# Reshaping a helical minibinder against an IPExxxVDY family protein

A tyrosine, able both to pack through its ring and to hydrogen bond through its hydroxyl, stands among the strands of this binding site. It belongs to the target, an IPExxxVDY family protein from a Crocinitomicaceae bacterium, possibly represented here by a single domain. The minibinders described below were never made or assayed, so all structures and binding effects are predictions.

Target sequence: MKKDIHIPKVTNVAIAIVNEKEDWFAYLINNNNFSLENTLISSKGYGVIDSKPKKTTFFSHYLGTIDSMSYRKVELLNKDVFGLTNEFLLTFYVRDVIHDKKYIFLPESIISENSTKLPLMKRKGIMIK

Starting binder: NSKYEIYLRLAERYGDLIQSLKKQEEKNPPKDPEKRKTYKKKLEQLEKAYRKAYEQARKAANQ

Structure prediction before any mutation:
Amino acid sequence: MKKDIHIPKVTNVAIAIVNEKEDWFAYLINNNNFSLENTLISSKGYGVIDSKPKKTTFFSHYLGTIDSMSYRKVELLNKDVFGLTNEFLLTFYVRDVIHDKKYIFLPESIISENSTKLPLMKRKGIMIK
Amino acid sequence: NSKYEIYLRLAERYGDLIQSLKKQEEKNPPKDPEKRKTYKKKLEQLEKAYRKAYEQARKAANQ
Repeated sequence: MKKDIHIPKVTNVAIAIVNEKEDWFAYLINNNNFSLENTLISSKGYGVIDSKPKKTTFFSHYLGTIDSMSYRKVELLNKDVFGLTNEFLLTFYVRDVIHDKKYIFLPESIISENSTKLPLMKRKGIMIK
Repeated sequence: NSKYEIYLRLAERYGDLIQSLKKQEEKNPPKDPEKRKTYKKKLEQLEKAYRKAYEQARKAANQ
């Protein structure tokens, strides 16, 4: 298996699920001193709910340039998907070098008790880094 | 995952996104001139990104 041998490891780029009043949102956090270019993030949910397999539509967001030391709201997460595995596939370039990373939120892991301090945001959220 | 697989998957993701945007525009064409301009710019950005990823996949396949 040759993963990571052909492309650089993604570091200091996190995806966080943040509670904002009654809604939950996914954020992308770039805690690097360089920009992410042509940033594309795709999401899908899958798993079993009430003994039935369930999956969501695979959906992509083009974010363009994510500045150094910045963050971006990506999408609203409906509470109905919290029982699923929620996978985000992040792809971007740094100086024409491609970077690619999968972020996996396990079923039932999006709960207030799992919230931690987020870099760059003065907020808490459930973070995969 | 090889660079080829990442580039090919990226091109497919851009292609799907481009097709989705075009279908949405066909159903609900923007009437506001500023929204039409924004749509065209976004589509141009995505098509450029698509071509870049596709060309990188082709180059990786030929190595």

That tyrosine, target Y93, met both binder helices in the starting model. The first helix ran from the target's I7 and I98 across L89, T91 and L40, while the second touched Y62, Y93 and D96. Each mutant was compared with the baseline, the best design up to that point. All substitutions were in the binder.

## Y7→W/E47→Q

The modelled interaction got weaker with Y7→W/E47→Q. The tryptophan packed against target I98 as the tyrosine had, so the larger ring found no new partner. Position 47, on the second helix, made no lasting contact before or after, and binder K3 picked up target I5. These contacts did not explain the decline, and the starting design remained the baseline.

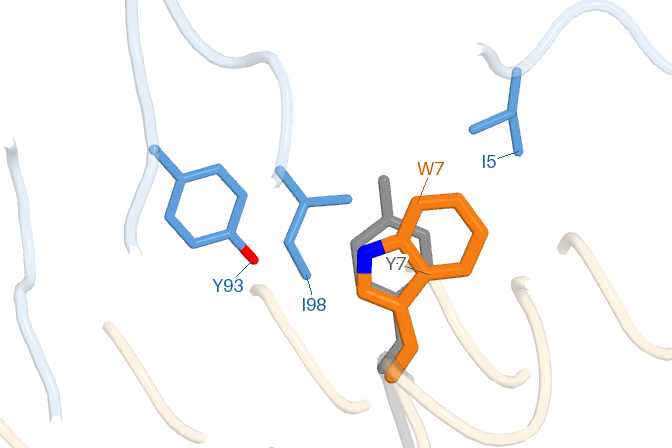
Y7→W near target I5, Y93 and I98, with the old side chain gray, the new one orange and target residues blue. Only one of the repeated predictions is pictured each time, with dashes for its possible hydrogen bonds; the text counts only contacts that most of the models share.

## N1→S/K3→E/R13→E/L46→V

N1→S/K3→E/R13→E/L46→V was expected to hurt binding badly. Binder R13, on the first helix, had hydrogen bonded to the target's S42 and T91 and the backbone of L40 and L89. Glutamate, shorter and unable to donate such bonds, kept only packing on L40, a plausible source of the damage. Binder E3 also largely let go of the target's H6 and I7, while V46 still reached target Y62.

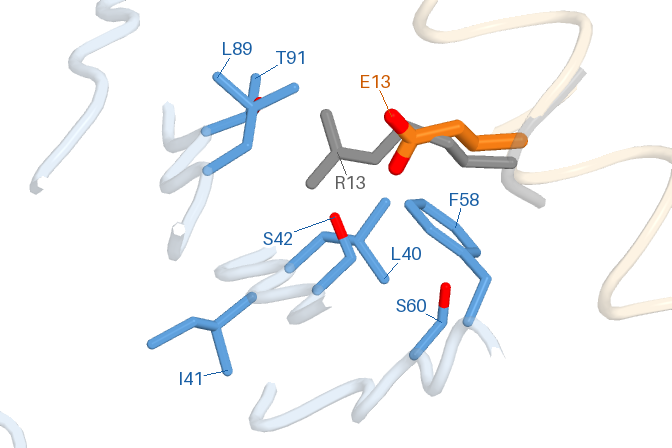
R13→E among target L40, S42, F58, L89 and T91.

## L10→F/R13→K/Y14→F/Q45→K

By the model, L10→F/R13→K/Y14→F/Q45→K was far less likely to bind. No reliable complex emerged, leaving only the old contacts as clues. Binder L10 had rested on target L40, T91 and Y93, and binder Y14 had hydrogen bonded to the backbone of target N38. Phenylalanine lacks the hydroxyl for that bond, and lysine cannot reproduce arginine's spread of donors, so even conservative substitutions may have removed essential chemistry.

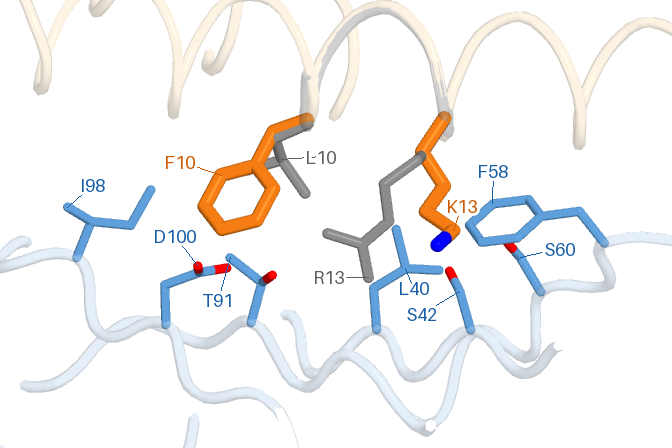
R13→K and L10→F laid onto the earlier design's pose, near target L40, S42, T91 and I98.

## L10→M/K52→Y

The pair L10→M/K52→Y weakened the predicted interaction sharply, and the binder could not be placed with confidence. Binder K52, on the second helix, had packed on target Y93 and formed a salt bridge with target D96. Tyrosine has no positive charge to sustain that bridge, although the more flexible methionine at position 10 may also have contributed.

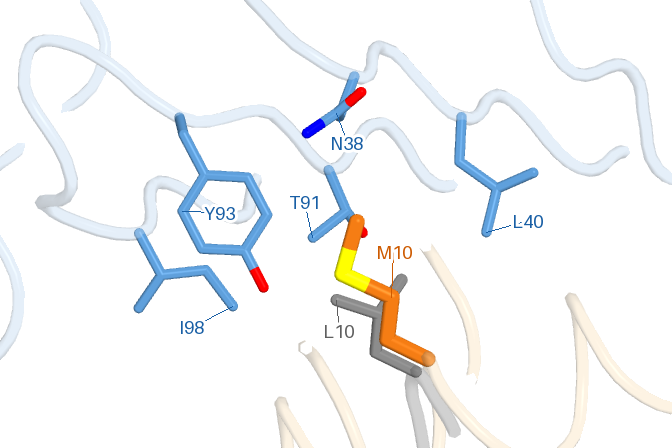
L10→M near target N38, L40, T91, Y93 and I98.

## L10→M/K52→E

With L10→M/K52→E, the modelled interaction became much weaker. Methionine kept target T91 and Y93 but traded L40 for I98. Glutamate lost the lysine's contacts, as might be expected of an acid facing target D96. Binder Y14 lost its hydrogen bond to target N38, and binder Q56 left target Y93. Since this mutant and the last shared L10→M, the cost of changing K52 could not be separated out.

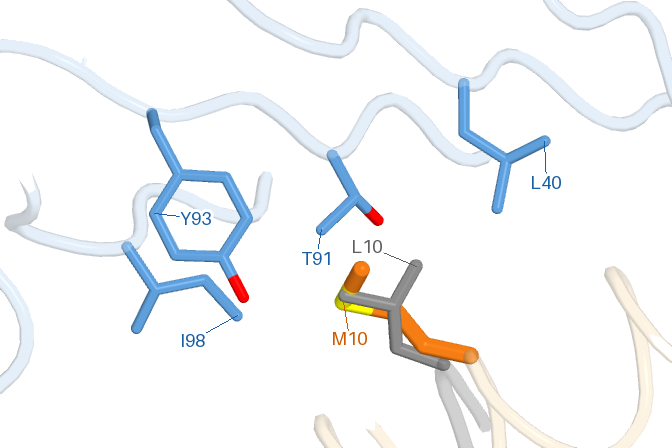
L10→M beside target L40, T91, Y93 and I98.

## K3→E/Y7→Q/R9→Y/K52→R

K3→E/Y7→Q/R9→Y/K52→R made binding less likely in the model, despite some new contacts. Binder Q7 hydrogen bonded to target Y93, and Y9 to target S42, while R52 preserved the bridge to target D96. However, the salt bridge from position 9 to target D100 vanished, binder L10 left target L40 and Y93, and R13 lost its bond to the L40 backbone. The losses apparently outweighed the gains.

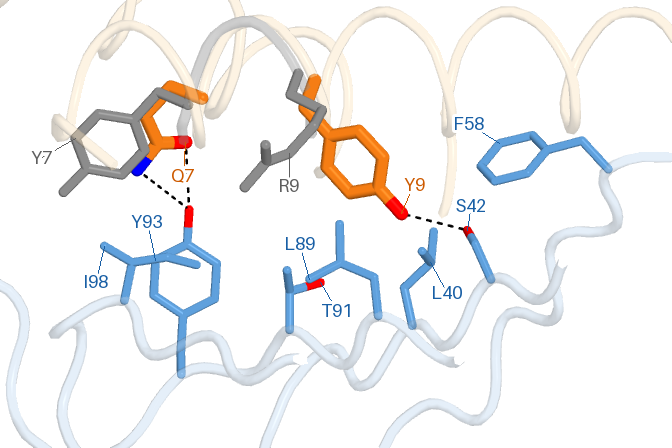
R9→Y and Y7→Q near target S42, F58, L89, T91 and Y93.

## Y7→P/L10→E/R13→H/Q45→L

Predicted binding fell steeply for Y7→P/L10→E/R13→H/Q45→L, which had no dependable pose. Proline tends to disrupt a helix from within, and glutamate put a charge where leucine had packed on target L40, T91 and Y93. Either could have been costly, so little could be learned about histidine at position 13. The starting design was still the baseline.

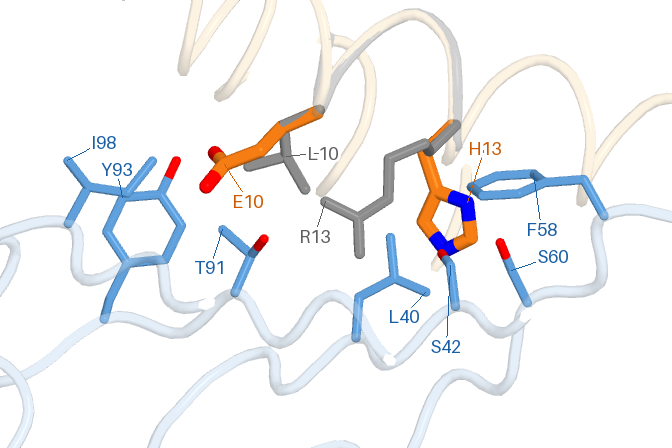
R13→H and L10→E laid onto the earlier design's pose, near target L40, S42, T91 and Y93.

## S2→P/I6→L/Y7→W/L10→G

The modelled interaction got stronger with S2→P/I6→L/Y7→W/L10→G, and the binder shifted on the target. P2, at the start of the first helix where proline is easily accommodated, packed on target I5 and I7. Binder L6 added target P8 to the isoleucine's contacts, and W7 now spread across target Y93, V97 and I98.

G10 only grazed the target, but binder Y14 gained packing on target N38, T91 and Y93. Removing the leucine may have let the neighbouring rings settle closer, which would fit tryptophan's failure to find new partners in the first mutant. No substitution could take sole credit, and all four entered the new baseline.

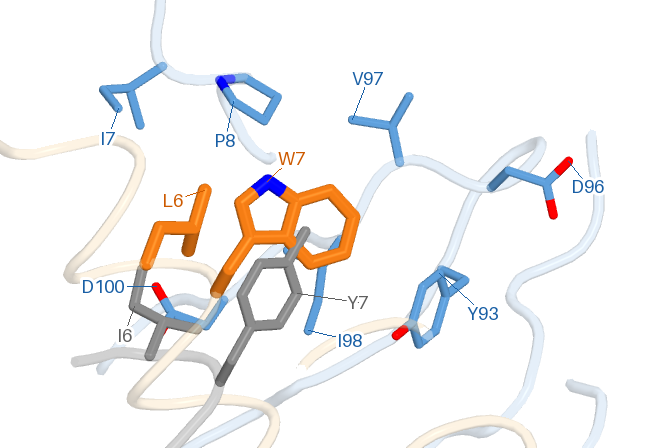
I6→L and Y7→W against target I7, P8, Y93, V97 and I98.

## W7→I/R13→V/Y14→I/Q45→F

W7→I/R13→V/Y14→I/Q45→F was expected to do great harm. The binder adopted a different pose in which none of the new residues held a stable contact. Small branched side chains probably could not replace the rings on target Y93 or the arginine's hydrogen bonds. Phenylalanine also could not supply the hydrogen bond that binder Q45 made to target Y62 in this baseline.

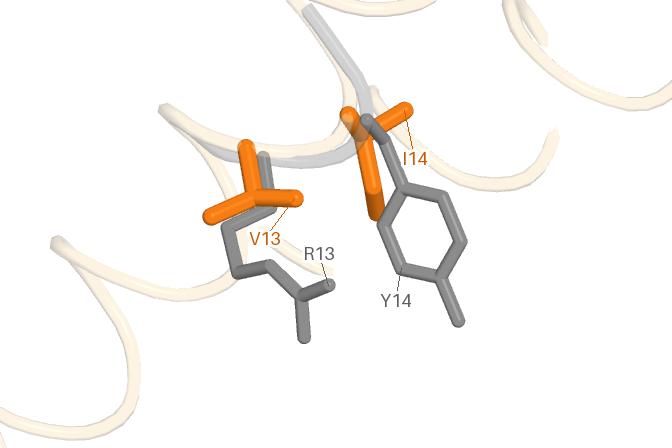
Y14→I and R13→V, with the old binder laid onto the new pose and no target residue close enough to draw.

## L6→Y/Q45→M

The model rated L6→Y/Q45→M much less likely to bind and gave it no trustworthy pose. Binder L6 had nestled among target I7, P8, I98 and D100, where a rigid tyrosine may have been too bulky. On the second helix, methionine gave up the amide that had hydrogen bonded to target Y62.

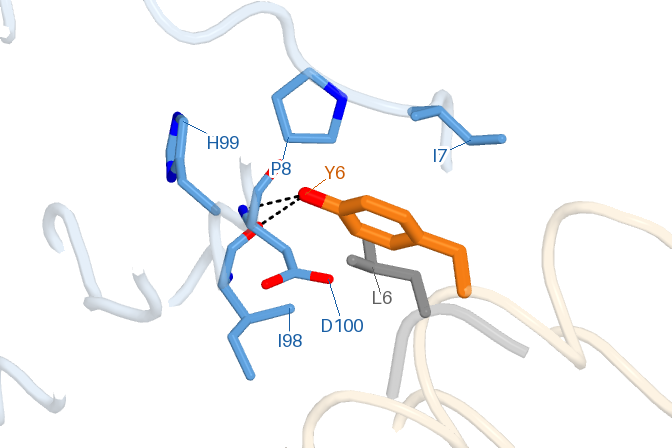
L6→Y near target I7, P8, I98, H99 and D100.

## L6→F/L17→F/K42→G/L46→E

A large drop in predicted binding followed L6→F/L17→F/K42→G/L46→E, with the binder's position left uncertain. Binder K42 and L46 had both packed on target Y62, and a glycine and an acid would offer that ring much less nonpolar surface. Position 6 again received an aromatic ring. Any effect of enlarging L17, which had only brushed the target, was hidden among these changes.

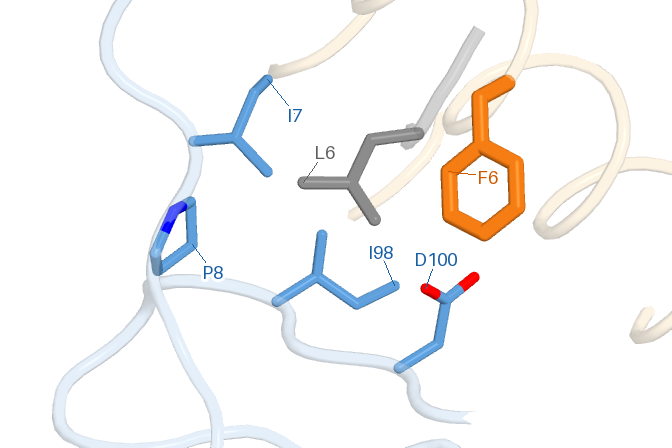
L6→F laid onto the earlier design's pose, near target I7, P8, I98 and D100.

## L6→F/W7→L/L46→E/A49→V

L6→F/W7→L/L46→E/A49→V left the modelled interaction far weaker, without a convincing complex. It repeated two of the previous substitutions and removed the broad ring covering target Y93, V97 and I98. Binder A49 had packed on target N38 while its backbone hydrogen bonded to target Y93, a close approach that valine might have obstructed.

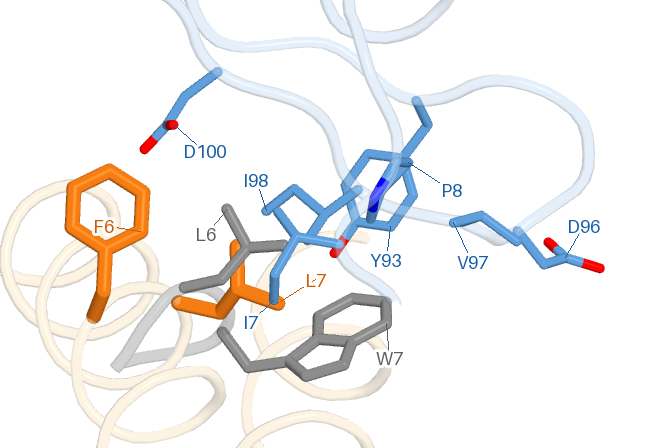
W7→L and L6→F laid onto the earlier design's pose, near target P8, Y93, V97 and I98.

## R13→V/A53→I

R13→V/A53→I was predicted to hurt severely, and no settled pose was found. Valine could not replace the arginine's hydrogen bonds to target S42, T91 and the L89 backbone. Binder A53 had bonded to target Y93 through its own backbone, so a bulkier isoleucine may have held the second helix away.

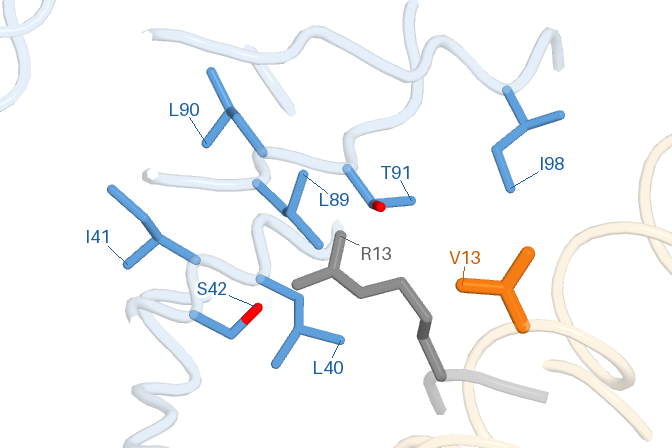
R13→V near target L40, S42, L89 and T91.

## P2→L/R9→Q/R13→Q/Y14→E

Binding looked far less likely in the model after P2→L/R9→Q/R13→Q/Y14→E, and the placement was unreliable. Glutamine at position 9 could not form a salt bridge with target D100, and glutamate at 14 removed the ring lying on target L40, T91 and Y93. With positions 2 and 13 also altered, the cause could lie anywhere along the first helix.

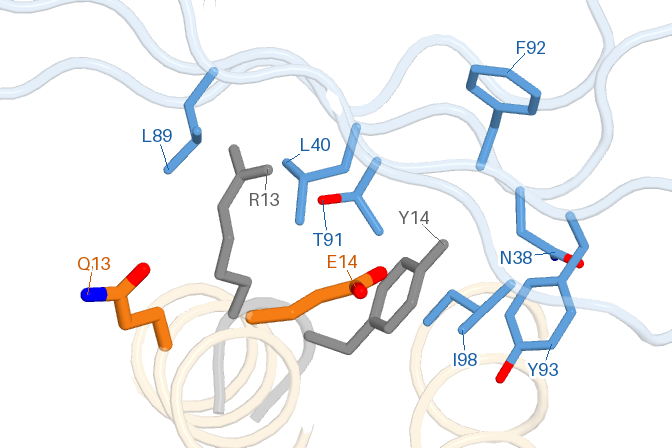
Y14→E and R13→Q laid onto the earlier design's pose, near target N38, L40, T91 and Y93.

## R9→E/R13→K

The computed interaction weakened greatly with R9→E/R13→K, which yielded no credible pose. Reversing the charge at position 9 would turn attraction to target D100 into repulsion. Lysine kept the charge at position 13, but its single amine may have been a poor match for the bonds to target S42, T91 and L89.

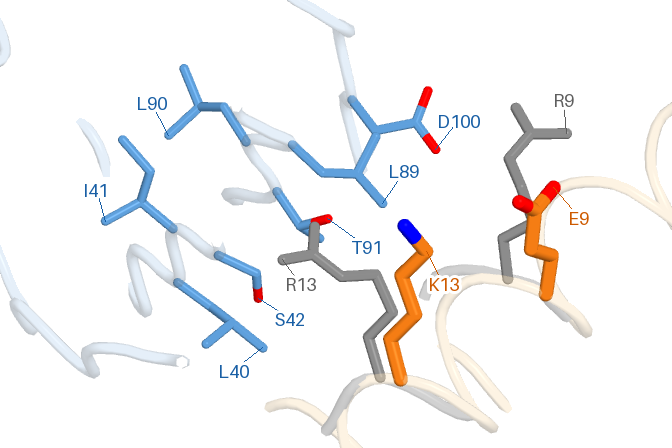
R13→K and R9→E laid onto the earlier design's pose, near target S42, L89, T91 and D100.

## Y14→E/A53→P

Y14→E/A53→P was expected to be very damaging, and the model could not dock it with any certainty. Glutamate would bring a charge to the largely nonpolar patch that binder Y14 had covered. Proline may have bent the second helix just where its backbone bonded to target Y93. The baseline remained S2→P/I6→L/Y7→W/L10→G.

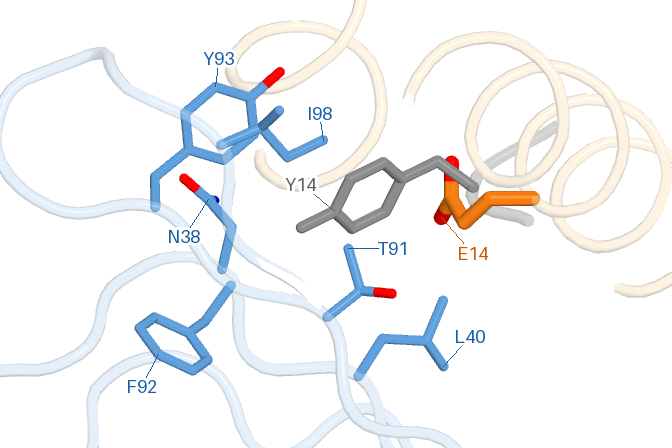
Y14→E laid onto the earlier design's pose, near target N38, L40, T91 and Y93.

## R13→H/L17→F

R13→H/L17→F strengthened the modelled interaction. Histidine lost the arginine's bond to the target L89 backbone but kept the hydrogen bonds to S42 and T91, packing on both as well as on L40 and L89. This suggested that the spot needed well-placed hydrogen bonding more than a long, charged side chain. One turn along the helix, phenylalanine packed on target L40, S60 and Y62, which leucine had scarcely reached.

Each substitution had appeared before in a mutant predicted to be far weaker, showing how companion changes can mask a residue's usefulness. Both were carried into the new baseline.

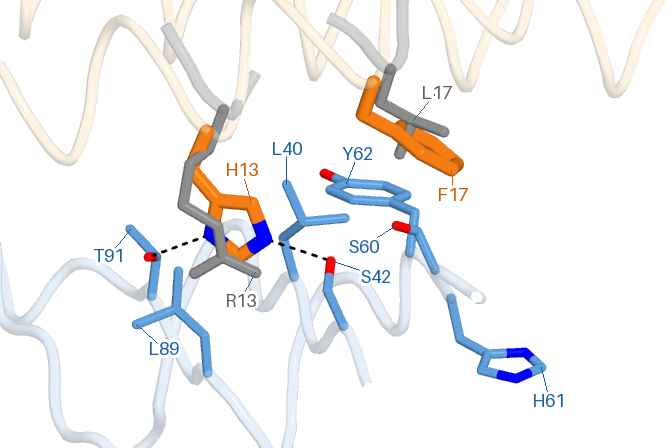
R13→H and L17→F against target L40, S42, S60, Y62, L89 and T91.

## P2→F/H13→I

By the model, P2→F/H13→I was less likely to bind. Isoleucine still packed on target L40 and L89 but could not hydrogen bond to S42 or T91. Phenylalanine lost the proline's contact with target I7, and binder L6 left target D100. Binder F17 gained target H61, apparently too little to compensate, and the baseline stood.

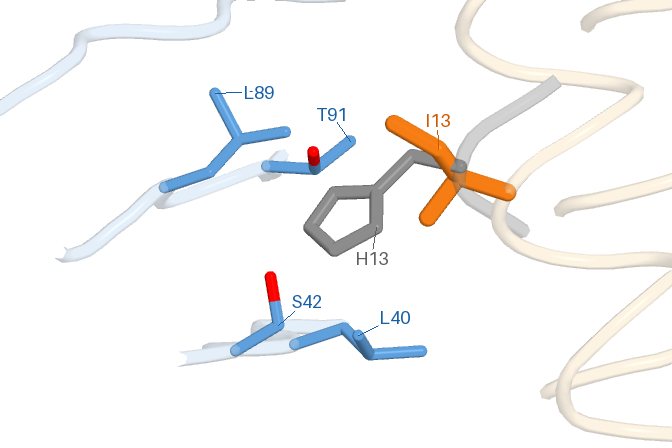
H13→I beside target L40, S42, L89 and T91.

## What the target wants from a binder

The best design carried S2→P/I6→L/Y7→W/L10→G/R13→H/L17→F. It had a confidently modelled interface and was predicted to bind far better than the starting design.

Final binder: NPKYELWLRGAEHYGDFIQSLKKQEEKNPPKDPEKRKTYKKKLEQLEKAYRKAYEQARKAANQ

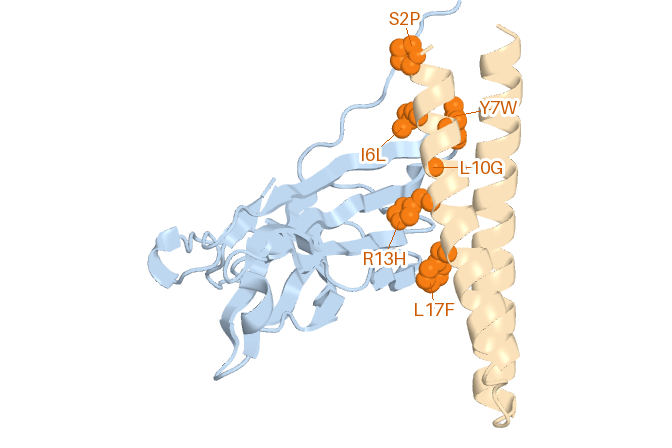
The whole final complex, with the target pale blue, the binder pale orange and side chains that differ from the start as orange spheres.

Because substitutions always came in groups, the preferences at single positions were inferences. Along the first helix, the predictions favored proline at 2 and leucine at 6 against the target's I7–P8 loop, and tryptophan at 7 over target Y93, V97 and I98. Glycine at 10 sat between that ring and Y14, which packed on target L40, T91 and Y93 and bonded to the N38 backbone. Position 13 was best filled by a side chain able to hydrogen bond to both target S42 and T91, as histidine did, with phenylalanine at 17 reaching target Y62.

The models also favored positive charges at 9 and 52, opposite target D100 and D96. On the second helix, K42, Q45 and L46 gathered around target Y62, while alanines at 49 and 53 left the backbone close to target Y93.

The predictions argued against aromatic rings at 6, purely nonpolar residues at 13, loss of the rings at 7 and 14, and bulk or proline at the two alanines. Acids fared poorly both opposite the target's aspartates and on its nonpolar patches.